# A minibinder against a TraR/DksA family regulator

The target is a TraR/DksA family transcriptional regulator from an Actinomycetota bacterium: MTDTTSQPFTKDELVEIRAGLAQQAATLRHDLADTRSDIDGITQDSGSAAGDDLADSGSKIFEREQEMYVAEQISESLSQVLFAIERIDEGTYGICEDCGLQIGRERLEAYPRATLCMSCKKRRAREG

The starting design is a 64-residue minibinder: PFFADMSEEERAEFADGMYRLEELIDAKANGAGKEAAKKLLKILRKRFPKYRRQFEDYEDYLKQ

Here is the predicted structure of the unmutated complex.
């Protein structure tokens, strides 16, 4: 039987965890906006540049792909952080998505956005 | 509270390190990803020696 007695954090501790996640989200939103601006700048240069030889085109394609990868990583991180905040607000923070058991306090202290307990994380890594 | 001894910069460094560690563990389970995660974990333990309890689950995970 799962209940609130399995929650490892006090309400005051959850407020602090949530504040830290909100700050991370704000930082990630800024990083994502900056990365998207950089991508737009690369695209704009490609469209207006007079030097359209193959070497320039190849370099700009590579640079754009690198920035797009960075943007994807930032977007995924932001989604995880926002999901963790949502779970705090719903009262389901720390419940493992796979097994339904409480994620340990030490794991959540180290990695507040964790969605899986260590056992389930290990199982997924083996299969994935 | 659980990081009261850390400056804001140290907390950001710790959070980034743990995120990167989680990424390495999430990489399609293999020897290379596991080895990189072990190296990162050693660096984090040296950098943040007071937070041993936070690293224990990762140590156990990576030794299996």

The site centers on target residues Glu106, Arg107, Glu109, Ala110 and Tyr111, flanked by a helix carrying Met118, Lys121 and Lys122. The binder meets this surface with helices 1 and 3, while its N-terminal loop reaches toward the target's Phe9, Glu16 and Ile17. All structures and binding effects described here are computed, and none has been measured. Each variant is compared with the reference, meaning the best design up to that point.

## 1. Y61K

Binder Tyr61, in helix 3, lies against the target's Met118 and Lys122. Replacing it with lysine brings a large predicted loss, and the model cannot place the binder reliably. The mutation removes a broad ring and puts a positive charge near target lysines, and either could be responsible.

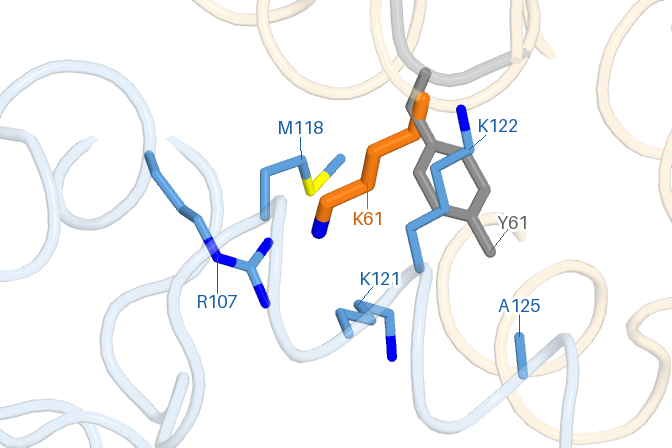
Y61K overlaid on the reference pose near Arg107, Met118, Lys121, Lys122 and Ala125, with the old side chain gray, the new one orange and target residues blue. Here and below, any dashes link polar atoms that lie close in one sampled model; the text follows the consensus of the predictions, so the two can differ.

## 2. M18V

Met18 in binder helix 1 rests on the target's Ala110. With valine here the modelled interface improves, and M18V enters the reference. Val18 touches both Ala110 and Tyr111, and binder Tyr19 gains a hydrogen bond to target Ser77. A compact, branched side chain probably fits this nonpolar patch better than flexible methionine.

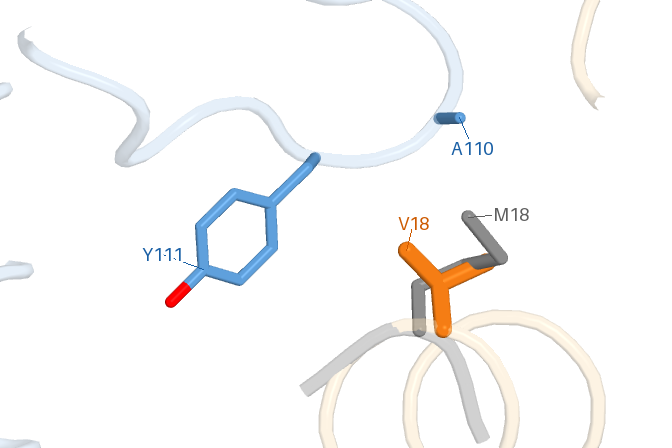
M18V beside target Ala110 and Tyr111.

## 3. Q54H

Gln54 in binder helix 3 starts out hydrogen-bonded to the target's Glu109 and touching Ala110. Histidine is computed to be strongly unfavorable, leaving no dependable binding pose. Its rigid ring may not fit where the slimmer glutamine does.

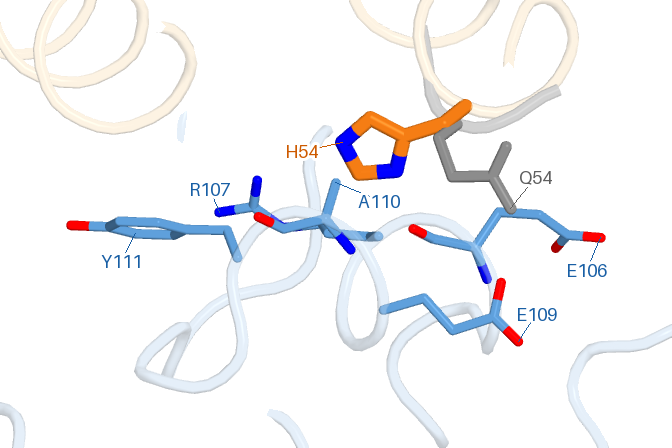
Q54H overlaid on the reference pose near target Glu106, Arg107, Glu109, Ala110 and Tyr111.

## 4. R53D

This mutation reverses the charge of binder Arg53, a helix 3 residue that forms a salt bridge with target Glu106 in the starting design. It is expected to hurt badly, and no convincing complex emerges. An aspartate facing a glutamate would turn attraction into repulsion.

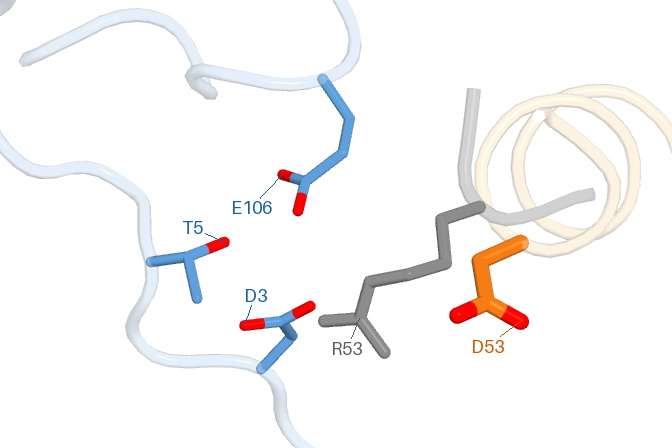
R53D overlaid on the reference pose near target Asp3, Thr5 and Glu106.

## 5. Y61E

Glutamate now replaces the binder's Tyr61, whose ring covers target Met118 and Lys122. The variant is inferior by the score. Glu61 keeps both contacts and forms a salt bridge with Lys121. Elsewhere, binder Phe2 gains contacts with target Glu16 and Arg105, but Ile25 leaves Lys121 and Gln54 loses its bond to Glu109. A negative charge seems to suit this basic surface better than a positive one, though neither replaces the ring.

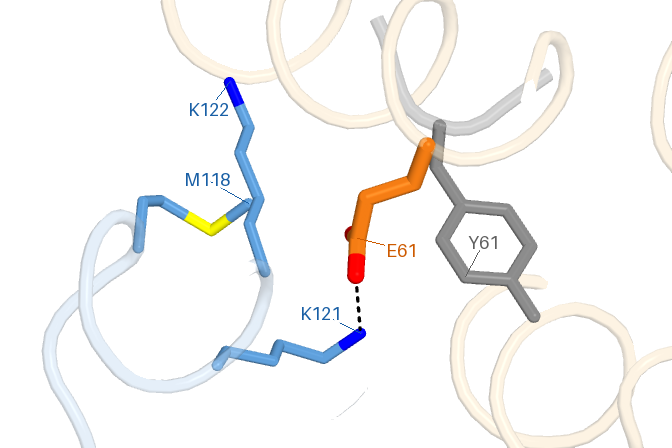
Y61E near target Met118, Lys121 and Lys122, with the old binder overlaid on the new pose.

## 6. Y58F

Binder Tyr58 in helix 3 leans on target Met118, and phenylalanine removes only its hydroxyl. The modelled interface deteriorates sharply. Phe58 still touches Met118, so the contacts do not explain the drop. Tyr58 does hydrogen-bond to target Arg107 in the starting design, which hints at a role for the hydroxyl.

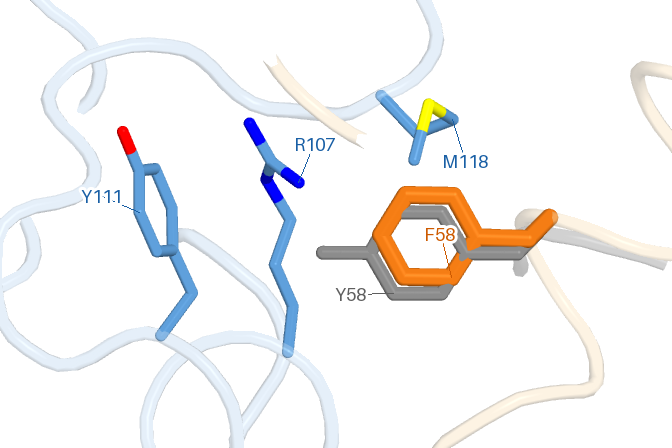
Y58F among target Arg107, Tyr111 and Met118.

## 7. D57E

Asp57, also in binder helix 3, contacts the target's Met118. Lengthening it to glutamate gives a predicted gain, and D57E is carried forward. The contact with Met118 remains and no new one appears. The extra methylene may bring the charge closer to nearby basic residues, and glutamate generally suits a helix better than aspartate.

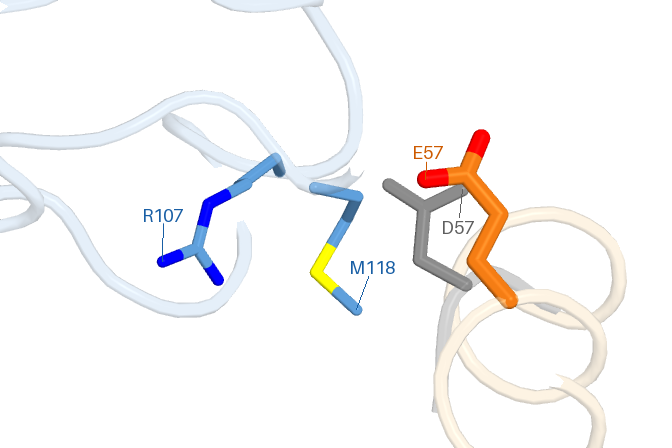
D57E beside target Arg107 and Met118.

## 8. A15K

Ala15 in binder helix 1 has no consistent contact with the target. A lysine here is computed to be unfavorable. Lys15 reaches target Glu109 and Ala110, and the pose shifts. Binder Arg11, Tyr19 and Asp26 pick up interactions, but Phe2 leaves target Glu13 and Ile17, and Phe14 leaves Ala110. The added contacts apparently do not make up for the displaced aromatic packing.

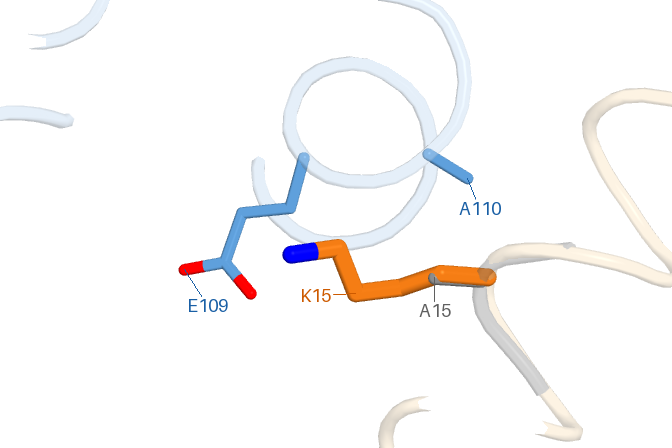
A15K near target Glu109 and Ala110, with the old binder overlaid on the new pose.

## 9. K46Q

Binder Lys46 sits in helix 2 and makes no lasting target contact. Glutamine is computed to be neutral, so the reference stays as it is. Gln46 is equally uninvolved, which probably explains why losing the charge matters so little.

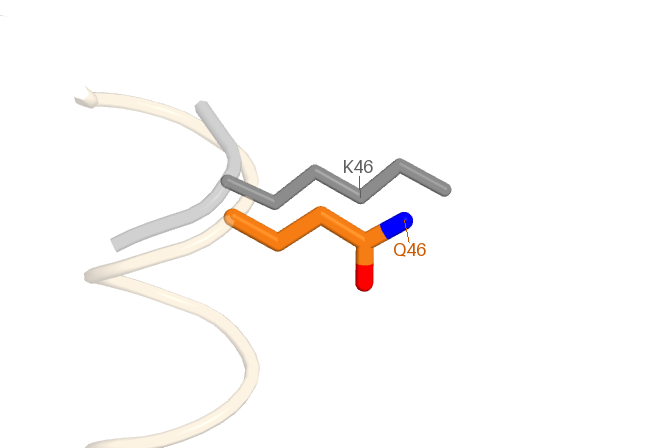
K46Q, with no target residue close enough to be drawn.

## 10. V18Y

Tyrosine replaces the binder's Val18, which nestles against target Ala110 and Tyr111. The predicted loss is large, and the binder's placement becomes uncertain. With valine ahead of both methionine and tyrosine, the space here appears too tight for a bulky side chain.

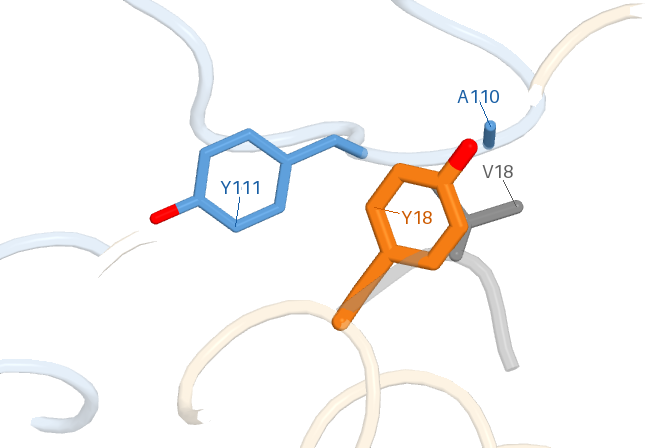
V18Y beside target Ala110 and Tyr111.

## 11. E22D+E57H

Binder Glu22 in helix 1 forms salt bridges with target Arg107 and Lys121 and touches Tyr111, while Glu57 rests on Met118. The double variant is far inferior by the score and yields no trustworthy pose. Aspartate may be too short to span both basic partners, and histidine removes a negative charge from the same region. Their separate effects cannot be told apart.

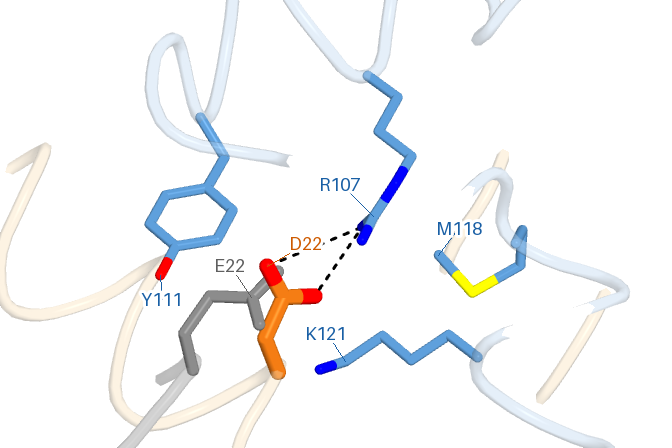
E22D near target Arg107, Tyr111, Met118 and Lys121.

## 12. Y58K

In the current reference, binder Tyr58 hydrogen-bonds to target Arg107 as well as touching Met118. Lysine is expected to hurt severely, and the model settles on no clear binding mode. The ring and hydroxyl are both gone, and a positive charge now faces an arginine. Given the phenylalanine result, this position seems to need the whole tyrosine.

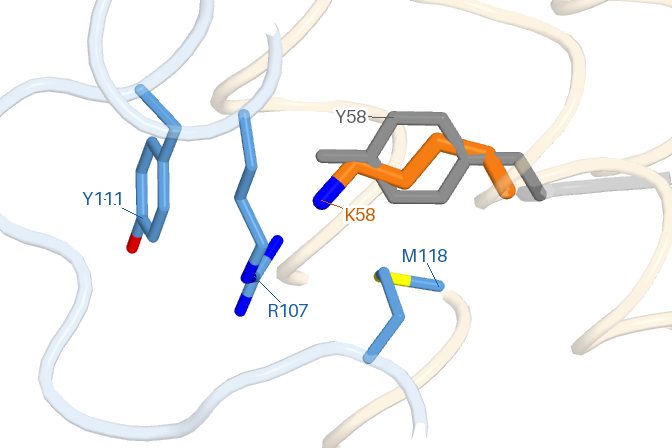
Y58K overlaid on the reference pose near target Arg107, Tyr111 and Met118.

## 13. F2L+F14K

Phe2, in the binder's N-terminal loop, contacts target Glu13, Glu16, Ile17 and Glu109, and its backbone hydrogen-bonds to Glu16. Phe14 in helix 1 covers Ala110. Mutating both is computed to be highly unfavorable, with no reliable pose. Leucine offers less surface than the ring, and lysine puts a charge on a nonpolar patch, but either or both could cause the loss.

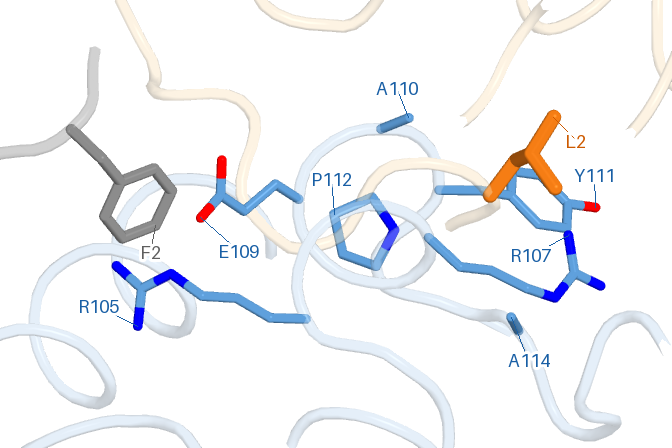
F2L overlaid on the reference pose near target Arg105, Arg107, Glu109, Ala110, Tyr111, Pro112 and Ala114.

## 14. Q54F

Binder Gln54 now lies along target Glu106 and Arg107, hydrogen-bonding to Glu106 through its own backbone and also to the backbone of Arg107. With phenylalanine, the modelled interface deteriorates. Phe54 touches Glu106, Arg107 and Ala110 but makes neither bond, and the pose shifts. Binder Phe2 moves from target Glu13 and Ile17 toward Glu106 and Glu109, and Val18 loses Tyr111. As with histidine, a ring seems to fit poorly here.

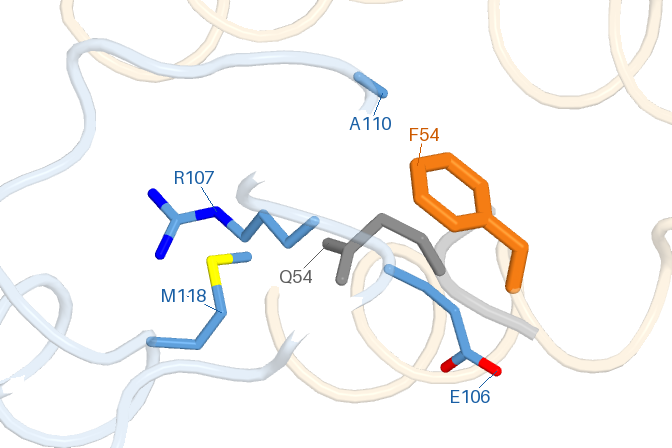
Q54F among target Glu106, Arg107, Ala110 and Met118.

## 15. I25L

Ile25 in binder helix 1 rests against the target's Lys121. Leucine is superior by the score, and I25L joins the reference. The contact is unchanged, so the cause is unclear. Leucine may lie more comfortably along the lysine's hydrocarbon stem, or simply favor the helix.

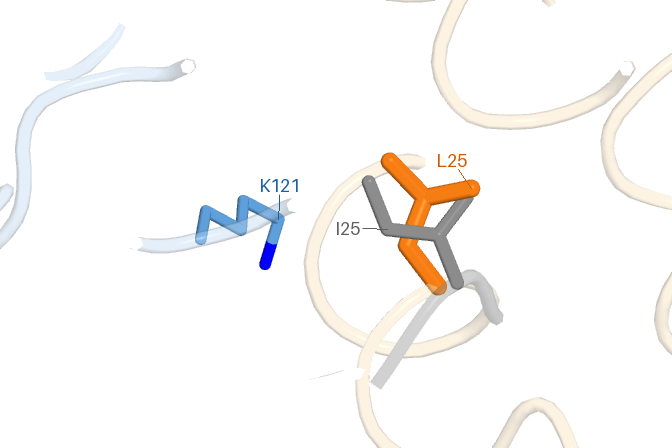
I25L beside target Lys121.

## 16. F14L

Leucine replaces binder Phe14 over the target's Ala110. The modelled interface holds about level, and the reference keeps phenylalanine. Leu14 still covers Ala110. Binder Tyr58 gains a hydrogen bond to target Arg107, while Gln54 loses its bond to that residue's backbone. Nonpolar bulk appears sufficient here, without an aromatic ring.

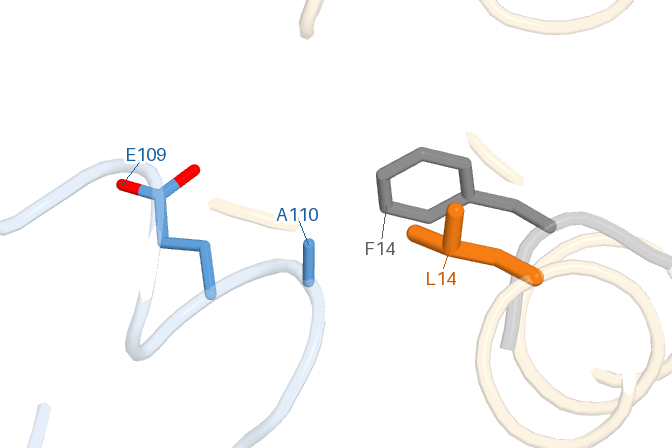
F14L beside target Glu109 and Ala110.

## 17. K28A

Binder Lys28, in the loop after helix 1, only grazes target Gly128. Alanine brings no clear predicted gain or loss and is not adopted. Ala28 makes no stable contact. Binder Ala29 comes to touch target Ala125 and Tyr51 leaves Glu106, but the lysine itself seems to contribute little.

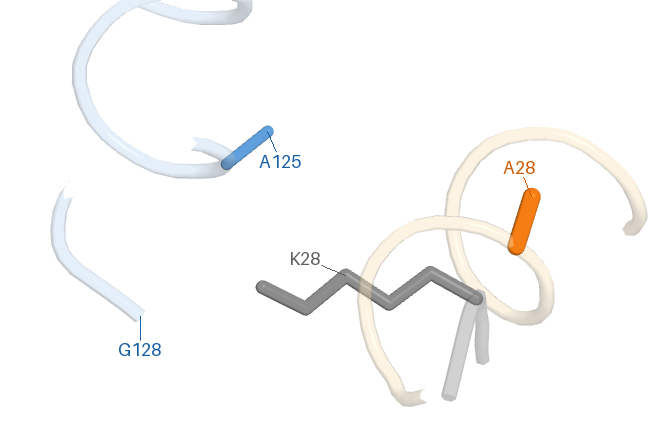
K28A near target Ala125 and Gly128.

## 18. E23R+K50H

Binder Glu23 in helix 1 has no persistent contact in the current reference, and Lys50, in the loop before helix 3, just brushes target Glu106. The pair is expected to help, and both mutations are kept. Arg23 lightly touches target Gln73, and His50 brushes Glu106 as lysine did.

The backbone of binder Phe3 gains a hydrogen bond to target Glu109. Meanwhile Phe2 leaves Glu109, Tyr19 loses its bond to Ser77, and Gln54 loses its bond to the Arg107 backbone. These contacts do not clearly account for the gain, and neither mutation can be credited alone.

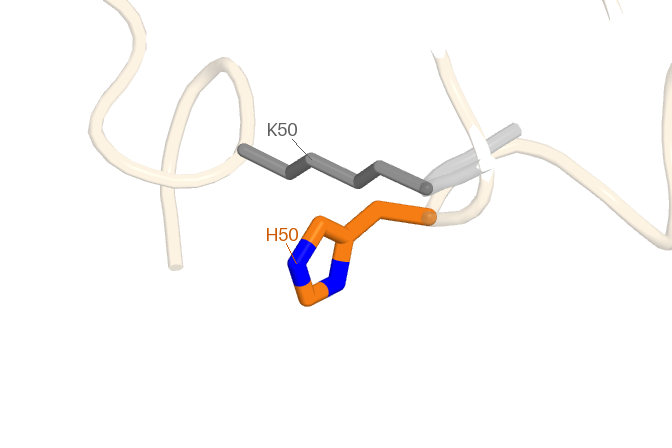
K50H, with no target residue close enough to be drawn.

## 19. E57Q

Binder Glu57 now forms a salt bridge with target Lys122 in addition to touching Met118. Glutamine, similar in size but uncharged, produces a large predicted loss. Gln57 keeps Met118, touches Arg107 and hydrogen-bonds to the Glu106 backbone, but the salt bridge disappears. Binder Phe2 also trades target Glu16 for Glu109, and Phe3 loses its hold on Glu109. Since aspartate also does less well than glutamate, the position probably needs both charge and reach.

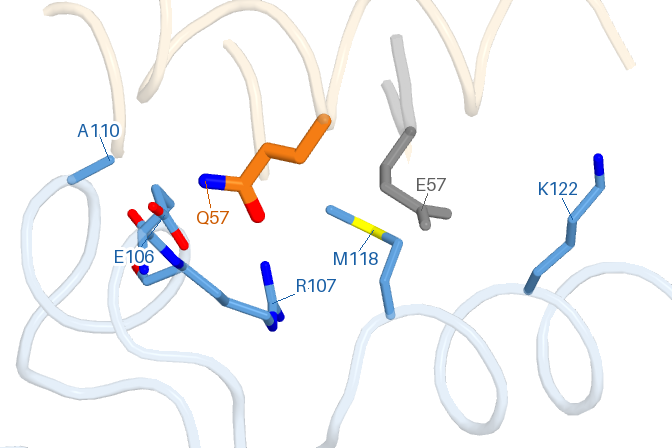
E57Q among target Glu106, Arg107, Ala110, Met118 and Lys122.

## The resulting design

The best design carries M18V+E23R+I25L+K50H+D57E. It is far superior to the starting design by the score, and its interface is predicted with confidence.

Its sequence is: PFFADMSEEERAEFADGVYRLERLLDAKANGAGKEAAKKLLKILRKRFPHYRRQFEEYEDYLKQ

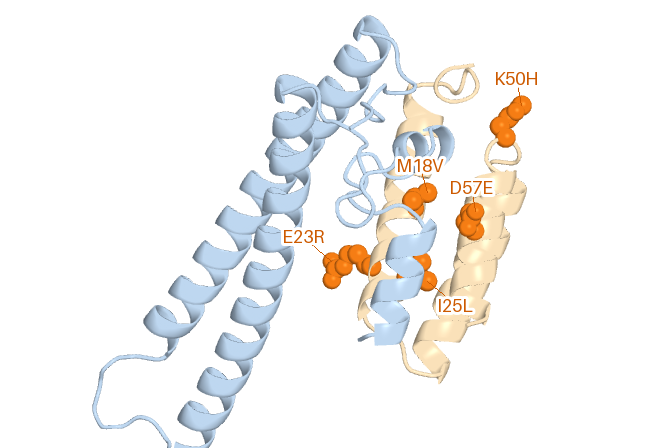
The whole final complex, with the target pale blue, the binder pale orange and side chains that differ from the start shown as orange spheres.

## What the target wants from a binder

Over the target's Ala110 and Tyr111, the predictions favor a close nonpolar fit: a compact valine at binder position 18, and phenylalanine or leucine at 14. Along the target's Met118, Lys121 and Lys122, they favor tyrosines at 58 and 61 and leucine at 25.

The target's basic residues are best met by acids in these models. Binder Glu57 pairs with Lys122, Glu22 with Arg107 and Lys121, and Asp26 with Lys121. Near target Glu106, the predictions favor Gln54 and prefer arginine to aspartate at 53, although Arg53 makes no steady contact in the final model. Binder Phe2 and Phe3 extend the interface to target Phe9, Glu13, Glu16, Ile17 and Glu109. Of the contacts above, those at 2, 3, 22 and 26 are not tested by single mutations.

The predictions argue against rings at binder positions 18 and 54, lysine at 15, 58 or 61, glutamate at 61, and removing the hydroxyl of Tyr58 or the charge of Glu57. Positions 28 and 46 tolerate the mutations tried. Overall, conservative changes in side-chain shape fare better here than new contacts gained at the cost of a shifted pose.